# Side chains and backbone at a nanobody interface with a heavy-metal-associated domain

A small, polar protein surface poses a chemical problem: its amides, hydroxyls and charges are already well served by water, and a binder must offer something in exchange. The target here is a heavy-metal-associated domain-containing protein from Marinilactibacillus, possibly represented by a single domain, and the binder is a nanobody.

Target sequence: MKQQLTIKGMKCEGCVNNVQQNLASISTVEKVSVDLDNQTADVDSLTGITEEEAQEALAATAYQVTAIQ

Starting nanobody: QVQLQESGGGLVQAGGSLRLSCAASGSISSFLLLGWYRQAPGKEREFVAGIDNRDRTYYADSVKGRFTISRDNAKNTVYLQMNSLKPEDTAVYYCAVRLQPEVIRVGGTLEPYYYWGQGTQVTVSS

Folding the sequences together gives this model.
């Protein structure tokens, strides 16, 4: 299932790598790519992820998931 | 390092049942996801069923209610019980494991690193 997350606080290339690594650590996530300019992450997962799961994956960070589509 | 070997495939009529087995050689005591994938001719490999290290189960919508994933820790084996089989279930079925949060970078994306079995053919005739 393909979803797009909107992530606030992602301002630099180091942020991109950090967000990618944390989201890819979710057990059911198959692919993660991040668009810094649009502040979005594209996530391909087995059965879909929830906003709560995405925010928990980023819990140790300053980044906030504001939408999941 | 782990090696996976599937068995239990074969030819069955629509409405029938098969049970696939996947035996792991090597330790899978520390795993993130154990799963079954399938690939039909001319199609991309797709997820079928998975079980995580907390025994939560995941199913593709197309198999929910018909397929059941389970595992036997003592035998280092994962199973897929396939009931009410349909011709569209015809595919090569692969066992796969994601051990820990190892990832590989493929261009601008991160993808999990899976160990894959060789596959077993399931053919469902009408």
């Amino acid at each position: 299932m393909k979803q797009q997350l909107t992530i606030k606080g992602m301002k630099c290339e180091g942020c991109v790598n950090n967000v990618q690594q944390n989201l890819a650590s979710i057990s059911t996530v198959e692919k993660v790519s991040v668009d810094l300019d649009n502040q979005t992450a594209d996530v391909d997962s087995l059965t879909g992820i929830t906003e709560e799961e995405a925010q928990e994956a980023l819990a140790a960070t300053a980044y906030q998931v504001t939408a999941i589509q | 390092q782990v090696q996976l070997q599937e068995s239990g495939g074969g030819l069955v009529q629509a409405g029938g049942s098969l049970r696939l087995s996947c035996a792991a050689s090597g330790s899978i005591s520390s795993f993130l996801l154990l799963g079954w994938y399938r690939q039909a001719p001319g199609k991309e490999r797709e997820f079928v069923a998975g079980i995580d290290n907390r025994d939560r189960t995941y199913y593709a919508d197309s198999v929910k209610g018909r397929f059941t994933i389970s595992r036997d820790n003592a035998k280092n084996t994962v199973y897929l019980q396939m009931n009410s089989l349909k011709p569209e279930d015809t595919a090569v079925y692969y066992c796969a494991v994601r051990l820990q949060p190892e990832v590989i970078r493929v261009g601008g994306t991160l993808e999990p690193y899976y160990y894959w079995g060789q596959g077993t053919q399931v053919t469902v005739s009408s």

All structures and outcomes come from computational prediction, and real binding may differ. Residues are numbered sequentially along each chain, without an antibody numbering scheme. Substitutions are always in the nanobody, and each trial modifies, and is compared with, the best design so far, called the incumbent.

## CDR3 and the target's strand and helix

Trial 1, E111V/P112A in CDR3, is predicted to improve binding greatly and becomes the incumbent. The starting design has no reliable placement; now V111 rests against target K31, while A112 packs against target E30 and makes a backbone hydrogen bond with it. Unlike proline, alanine has a backbone NH, which plausibly helps it pair with a strand.

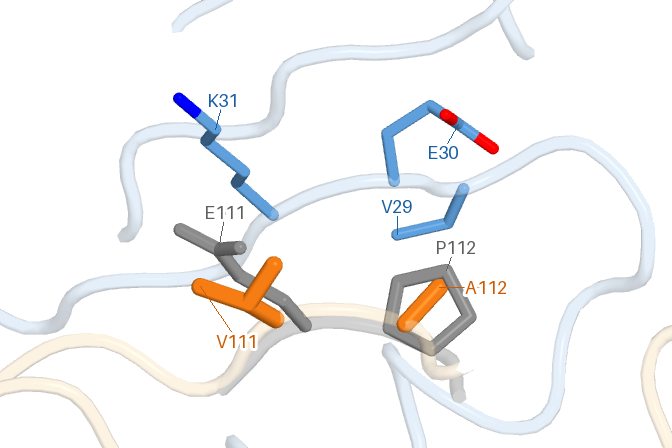
P112A and E111V beside target V29, E30 and K31, with old side chains gray, new ones orange and target residues blue. In every panel, a dashed line is a polar contact in that particular model; the text goes by what most predictions agree on, which may be fewer bonds.

In trial 2, R98K/A112L is strongly disfavored by the calculation. Lysine retains arginine's hydrogen bonds to the backbone of target A24, I26 and V29, but L112 loses the backbone bond to target E30. Binder L110 also loses its backbone pairing with target V32. Despite new contacts around target A24, S25 and S27, the bulkier leucine may be prying the strands apart.

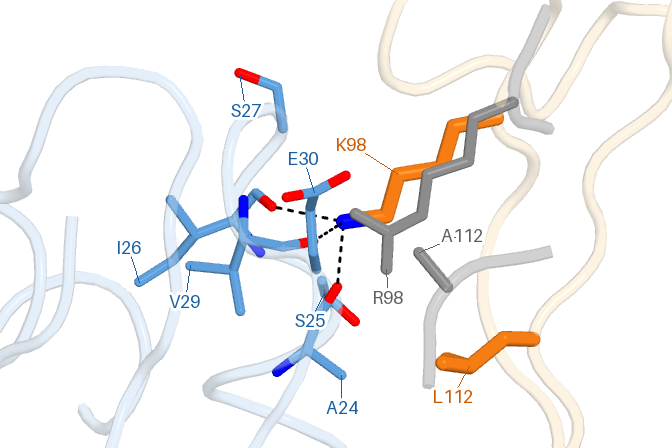
R98K and A112L with target A24 to S27, V29 and E30.

R98S/R105H, trial 3, is predicted to impair binding severely. In CDR3, S98 only grazes target S27, apparently too short to replace arginine's bonds to the target backbone. H105 gives up hydrogen bonds to N17 and Q20 on the target helix.

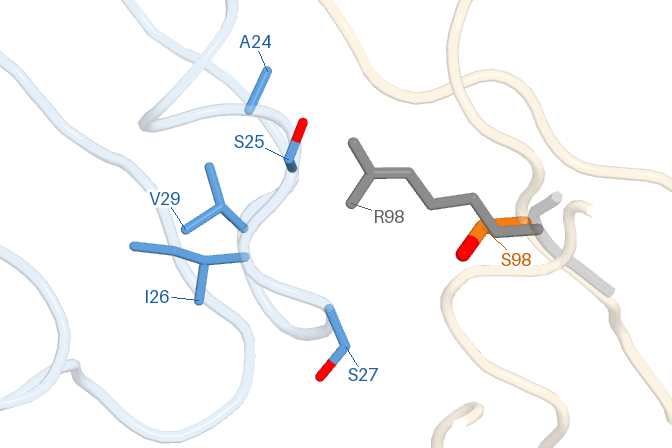
R98S with target A24 to S27 and V29.

## CDR1, CDR2 and the flanks of the site

Trial 4 combines L32F/D52H/Y58K and is heavily disfavored by the calculation. In the incumbent, L32 of CDR1 lies against target S25 and S27, while in CDR2, D52 brushes target S27 and Y58 rests on target T28. The variant cannot be placed reliably, so no single substitution can be blamed.

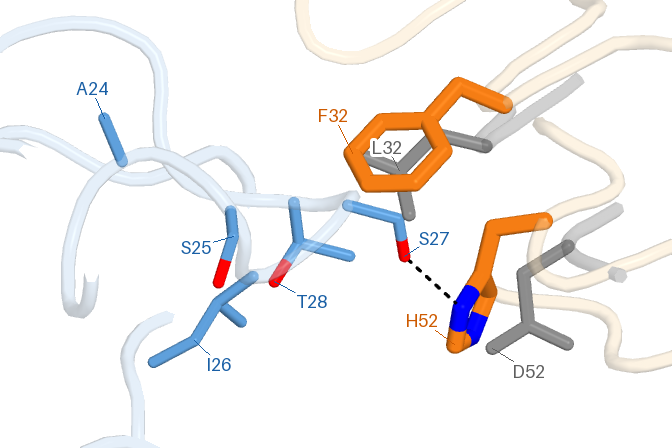
L32F and D52H with target A24 to T28.

With R54K/R105H in trial 5, predicted binding is essentially unchanged, and the incumbent stays. CDR2 loses the salt bridge from R54 to target E56, and H105 again forfeits the bonds to target N17 and Q20. Both interactions seem dispensable, which points to R98S as the main liability in trial 3.

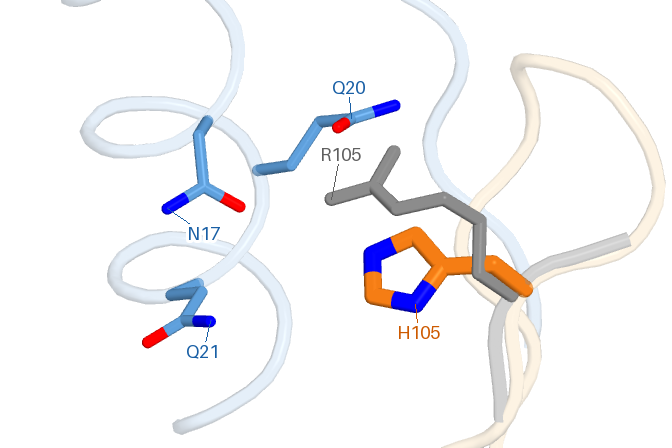
R105H with target N17, Q20 and Q21.

## CDR3 across the helix, loop and strand

The calculation strongly disfavors G108R/L110K in trial 6. Both positions keep their backbone bonds, to target Q20 and V32 respectively, and R108 adds a bond to the backbone of target V34. However, K110 lacks leucine's packing against target Q21, and binder Y114 leaves target E30. Adding positive charges where a nonpolar side chain meets the helix may be costly.

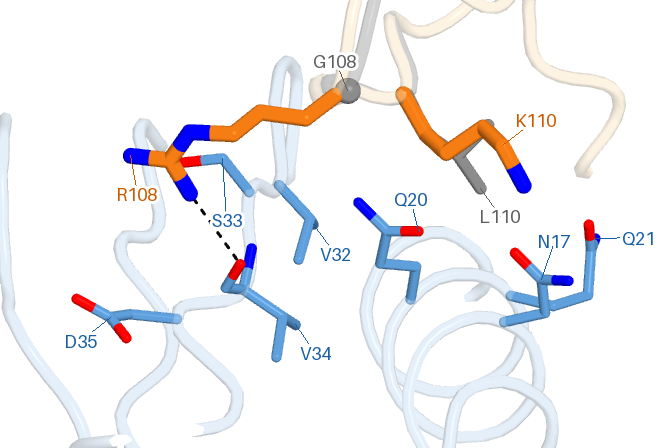
L110K and G108R with target N17, Q20, Q21 and V32 to D35.

Trial 7, V111N/A112N, is predicted to impair binding sharply. Packing on target K31 and pairing with target E30 give way to an uncertain placement. Asparagine generally suits extended strands less well than valine and is larger and more polar than alanine; either effect could matter.

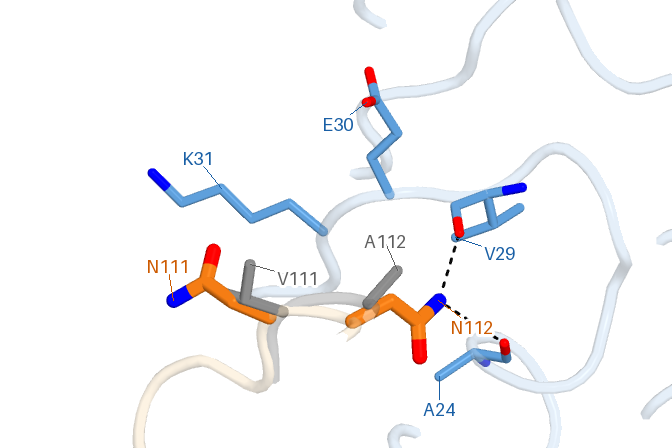
A112N and V111N with target A24 and V29 to K31.

The calculation is indifferent to R98K/V103Y/G108A in trial 8, so the incumbent stands. K98 bonds to the backbone of target I26, S27 and V29, and A108 preserves the backbone bond to target Q20. Y103 packs against and hydrogen-bonds to target Q21, which valine only skimmed, without net gain. Lysine's acceptability here suggests that A112L drove the loss in trial 2.

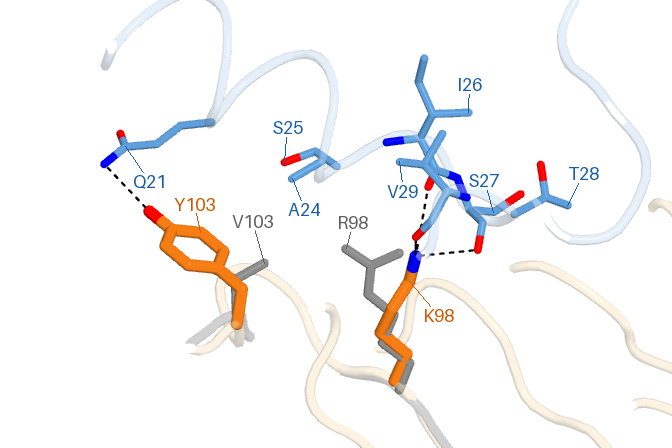
R98K and V103Y with target Q21 and A24 to V29.

## Around the target's loop and adjoining strand

For L32F/T109S, trial 9, the prediction is a large impairment of binding. F32 contacts target S25 and S27 as leucine does. In CDR3, S109 trades threonine's packing on target S33 for a hydrogen bond to it and packing on target K31, and framework Y37 gains a bond to target E30. These contacts do not explain the loss.

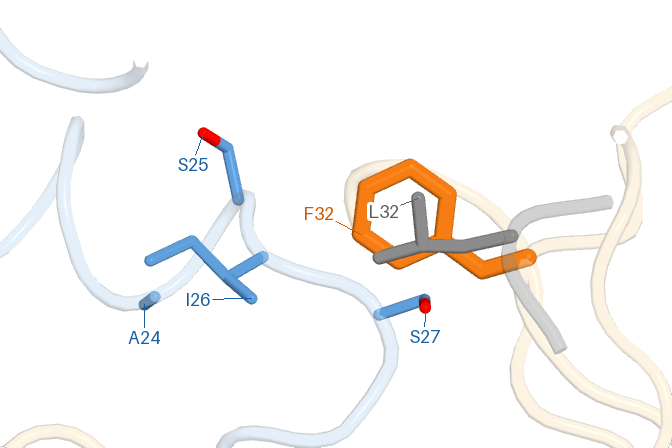
L32F with target A24 to S27.

Trial 10, N53D/Y58H/E102G, is favored by the calculation, and all three substitutions pass into the new incumbent. H58 rests on target T28 as tyrosine did, while positions 53 in CDR2 and 102 in CDR3 make no stable target contact before or after. The benefit may be indirect, through loop shape or charge.

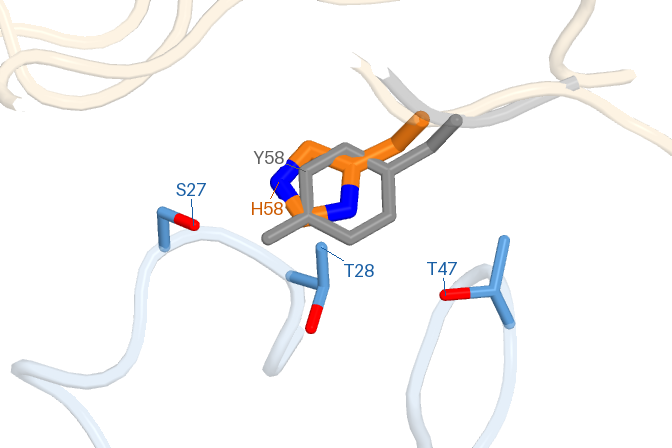
Y58H with target S27, T28 and T47.

R54K/R56L in trial 11 leaves predicted binding about the same and is not kept. In this incumbent R54 already lacks a lasting target contact, as does its replacement, and L56 loses only a glancing touch on target S27. Both CDR2 arginines appear peripheral.

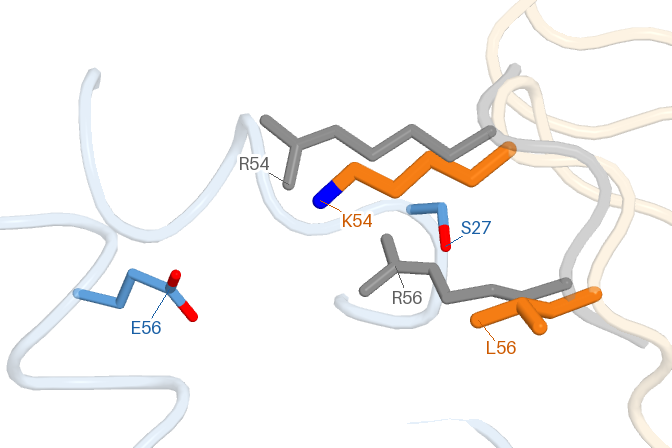
R56L and R54K with target S27 and E56.

Trial 12 restores two starting residues with D53N/V111E and is neither favored nor disfavored; the incumbent remains. Position 53 stays clear of the target, and E111 packs on target K31 as valine does, although binder D52 loses the hydrogen bond it now makes to target S27. Since glutamate is tolerated, P112A probably accounts for most of the gain in trial 1.

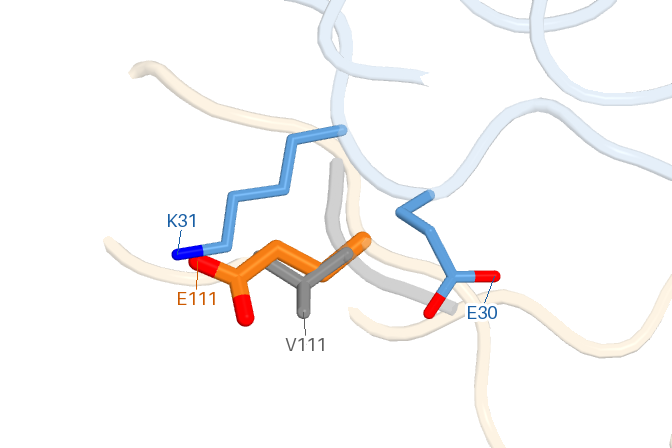
V111E with target E30 and K31.

In trial 13, D52H/H58T is predicted to impair binding. H52 keeps both the hydrogen bond and the packing at target S27, but T58 leaves target T28 and only grazes target T47. Losing the ring at 58 is a plausible cause, although histidine at 52 may contribute.

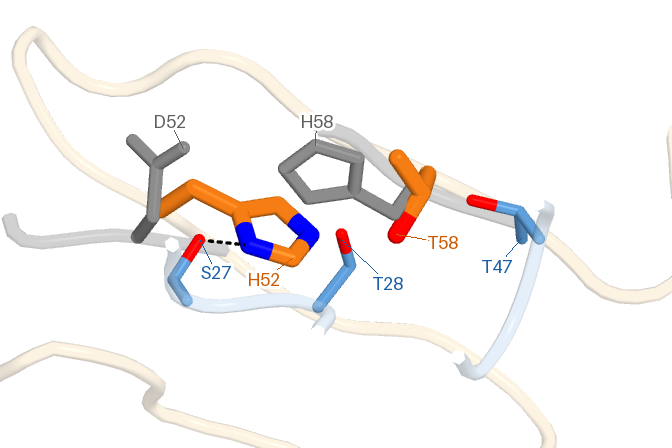
D52H and H58T with target S27, T28 and T47.

## The margins of the paired strand

G108N/A112L, trial 14, is strongly disfavored by the calculation. The incumbent's backbone bonds to target Q20 and E30 are replaced by no dependable arrangement at all. This agrees with the suspicion about leucine at 112, though asparagine at 108 may add to the cost.

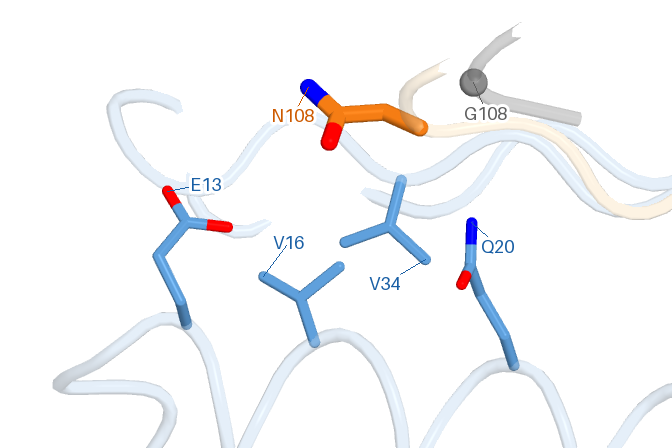
G108N with target E13, V16, Q20 and V34.

Trial 15, D52L/G108H/Y114V, is predicted to impair binding greatly. Unable to hydrogen-bond through its side chain, L52 leaves target S27 for T28, while binder H58 moves from target T28 to T47. In CDR3, V114 loses tyrosine's packing and hydrogen bond with target E30. H108 retains the backbone bond to target Q20, so the visible losses lie elsewhere.

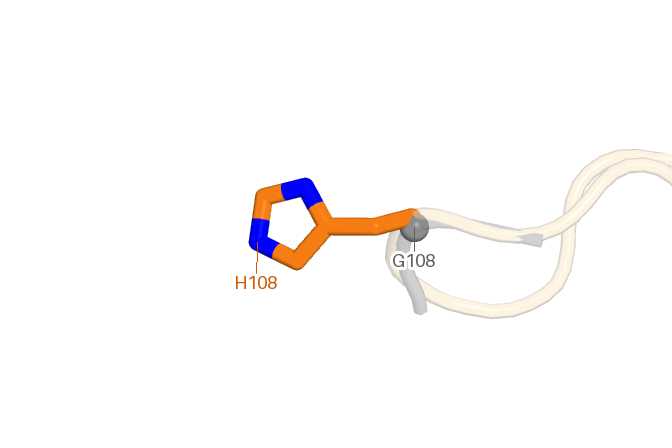
G108H, with no target residue near enough to be drawn.

The calculation disfavors L32I/Y114F in trial 16. I32 packs on target S27 as leucine does, whereas F114 has no persistent contact with the target. Tyrosine's hydroxyl probably holds the ring against target E30, although a cost from isoleucine's different branching cannot be excluded.

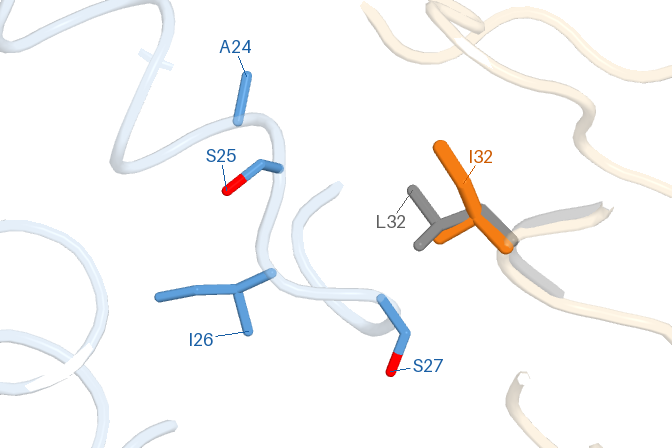
L32I with target A24 to S27.

## The CDR2 ring and the CDR3 backbone

Trial 17, H58Y/P101G, is predicted to improve binding and becomes the incumbent. The restored tyrosine rests on target T28 as histidine did, and neither residue at 101 holds a target contact. Glycine may let CDR3 settle more comfortably, but the contacts cannot separate the two effects.

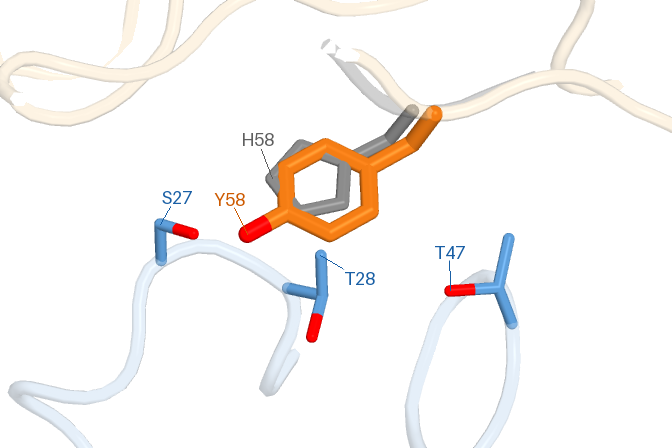
H58Y with target S27, T28 and T47.

## What the target asks of a binder

The best design overall is that of trial 17. It carries N53D/P101G/E102G/E111V/P112A, has a confidently modelled interface, and is predicted to bind far better than the start.

Final nanobody: QVQLQESGGGLVQAGGSLRLSCAASGSISSFLLLGWYRQAPGKEREFVAGIDDRDRTYYADSVKGRFTISRDNAKNTVYLQMNSLKPEDTAVYYCAVRLQGGVIRVGGTLVAYYYWGQGTQVTVSS

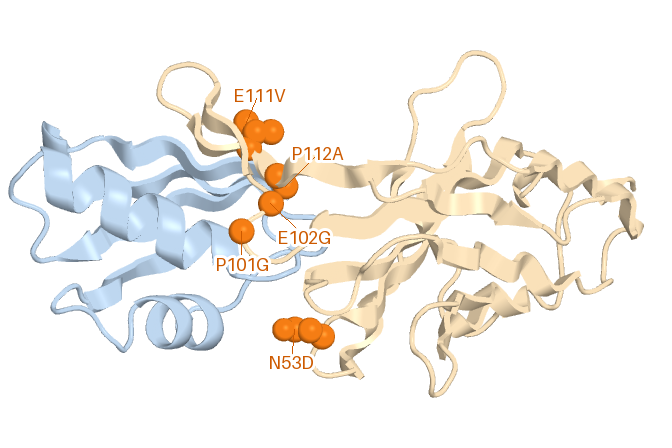
The final complex, with the target pale blue, the binder pale orange and side chains that differ from the start as orange spheres.

The predictions favor a CDR3 that pairs with the target's strand, with binder L110 bonded to target V32 and a small alanine at binder 112 bonded to target E30. They also favor a long, positive hydrogen-bond donor at 98, arginine or lysine, facing the target backbone from A24 to V29.

Around this core, the preferred binder residues are nonpolar leucine at 110 against target Q20 and Q21, glycine or alanine at 108, threonine at 109, and tyrosine at 114 for target E30. Binder L32 and D52 meet target S27, a tyrosine or histidine at 58 covers target T28, and framework Y37 and F47 rest on target L46, though neither was varied. Positions 54, 56, 103, 105 and 111 tolerate some change, and the glycines at 101 and 102 accompany predicted gains without steady target contact.

The predictions argue against proline or larger side chains at 112, serine at 98, bulk at 32 or 108, lysine at 110, and loss of the hydroxyl at 114. Because every trial combines substitutions, these assignments remain inferences.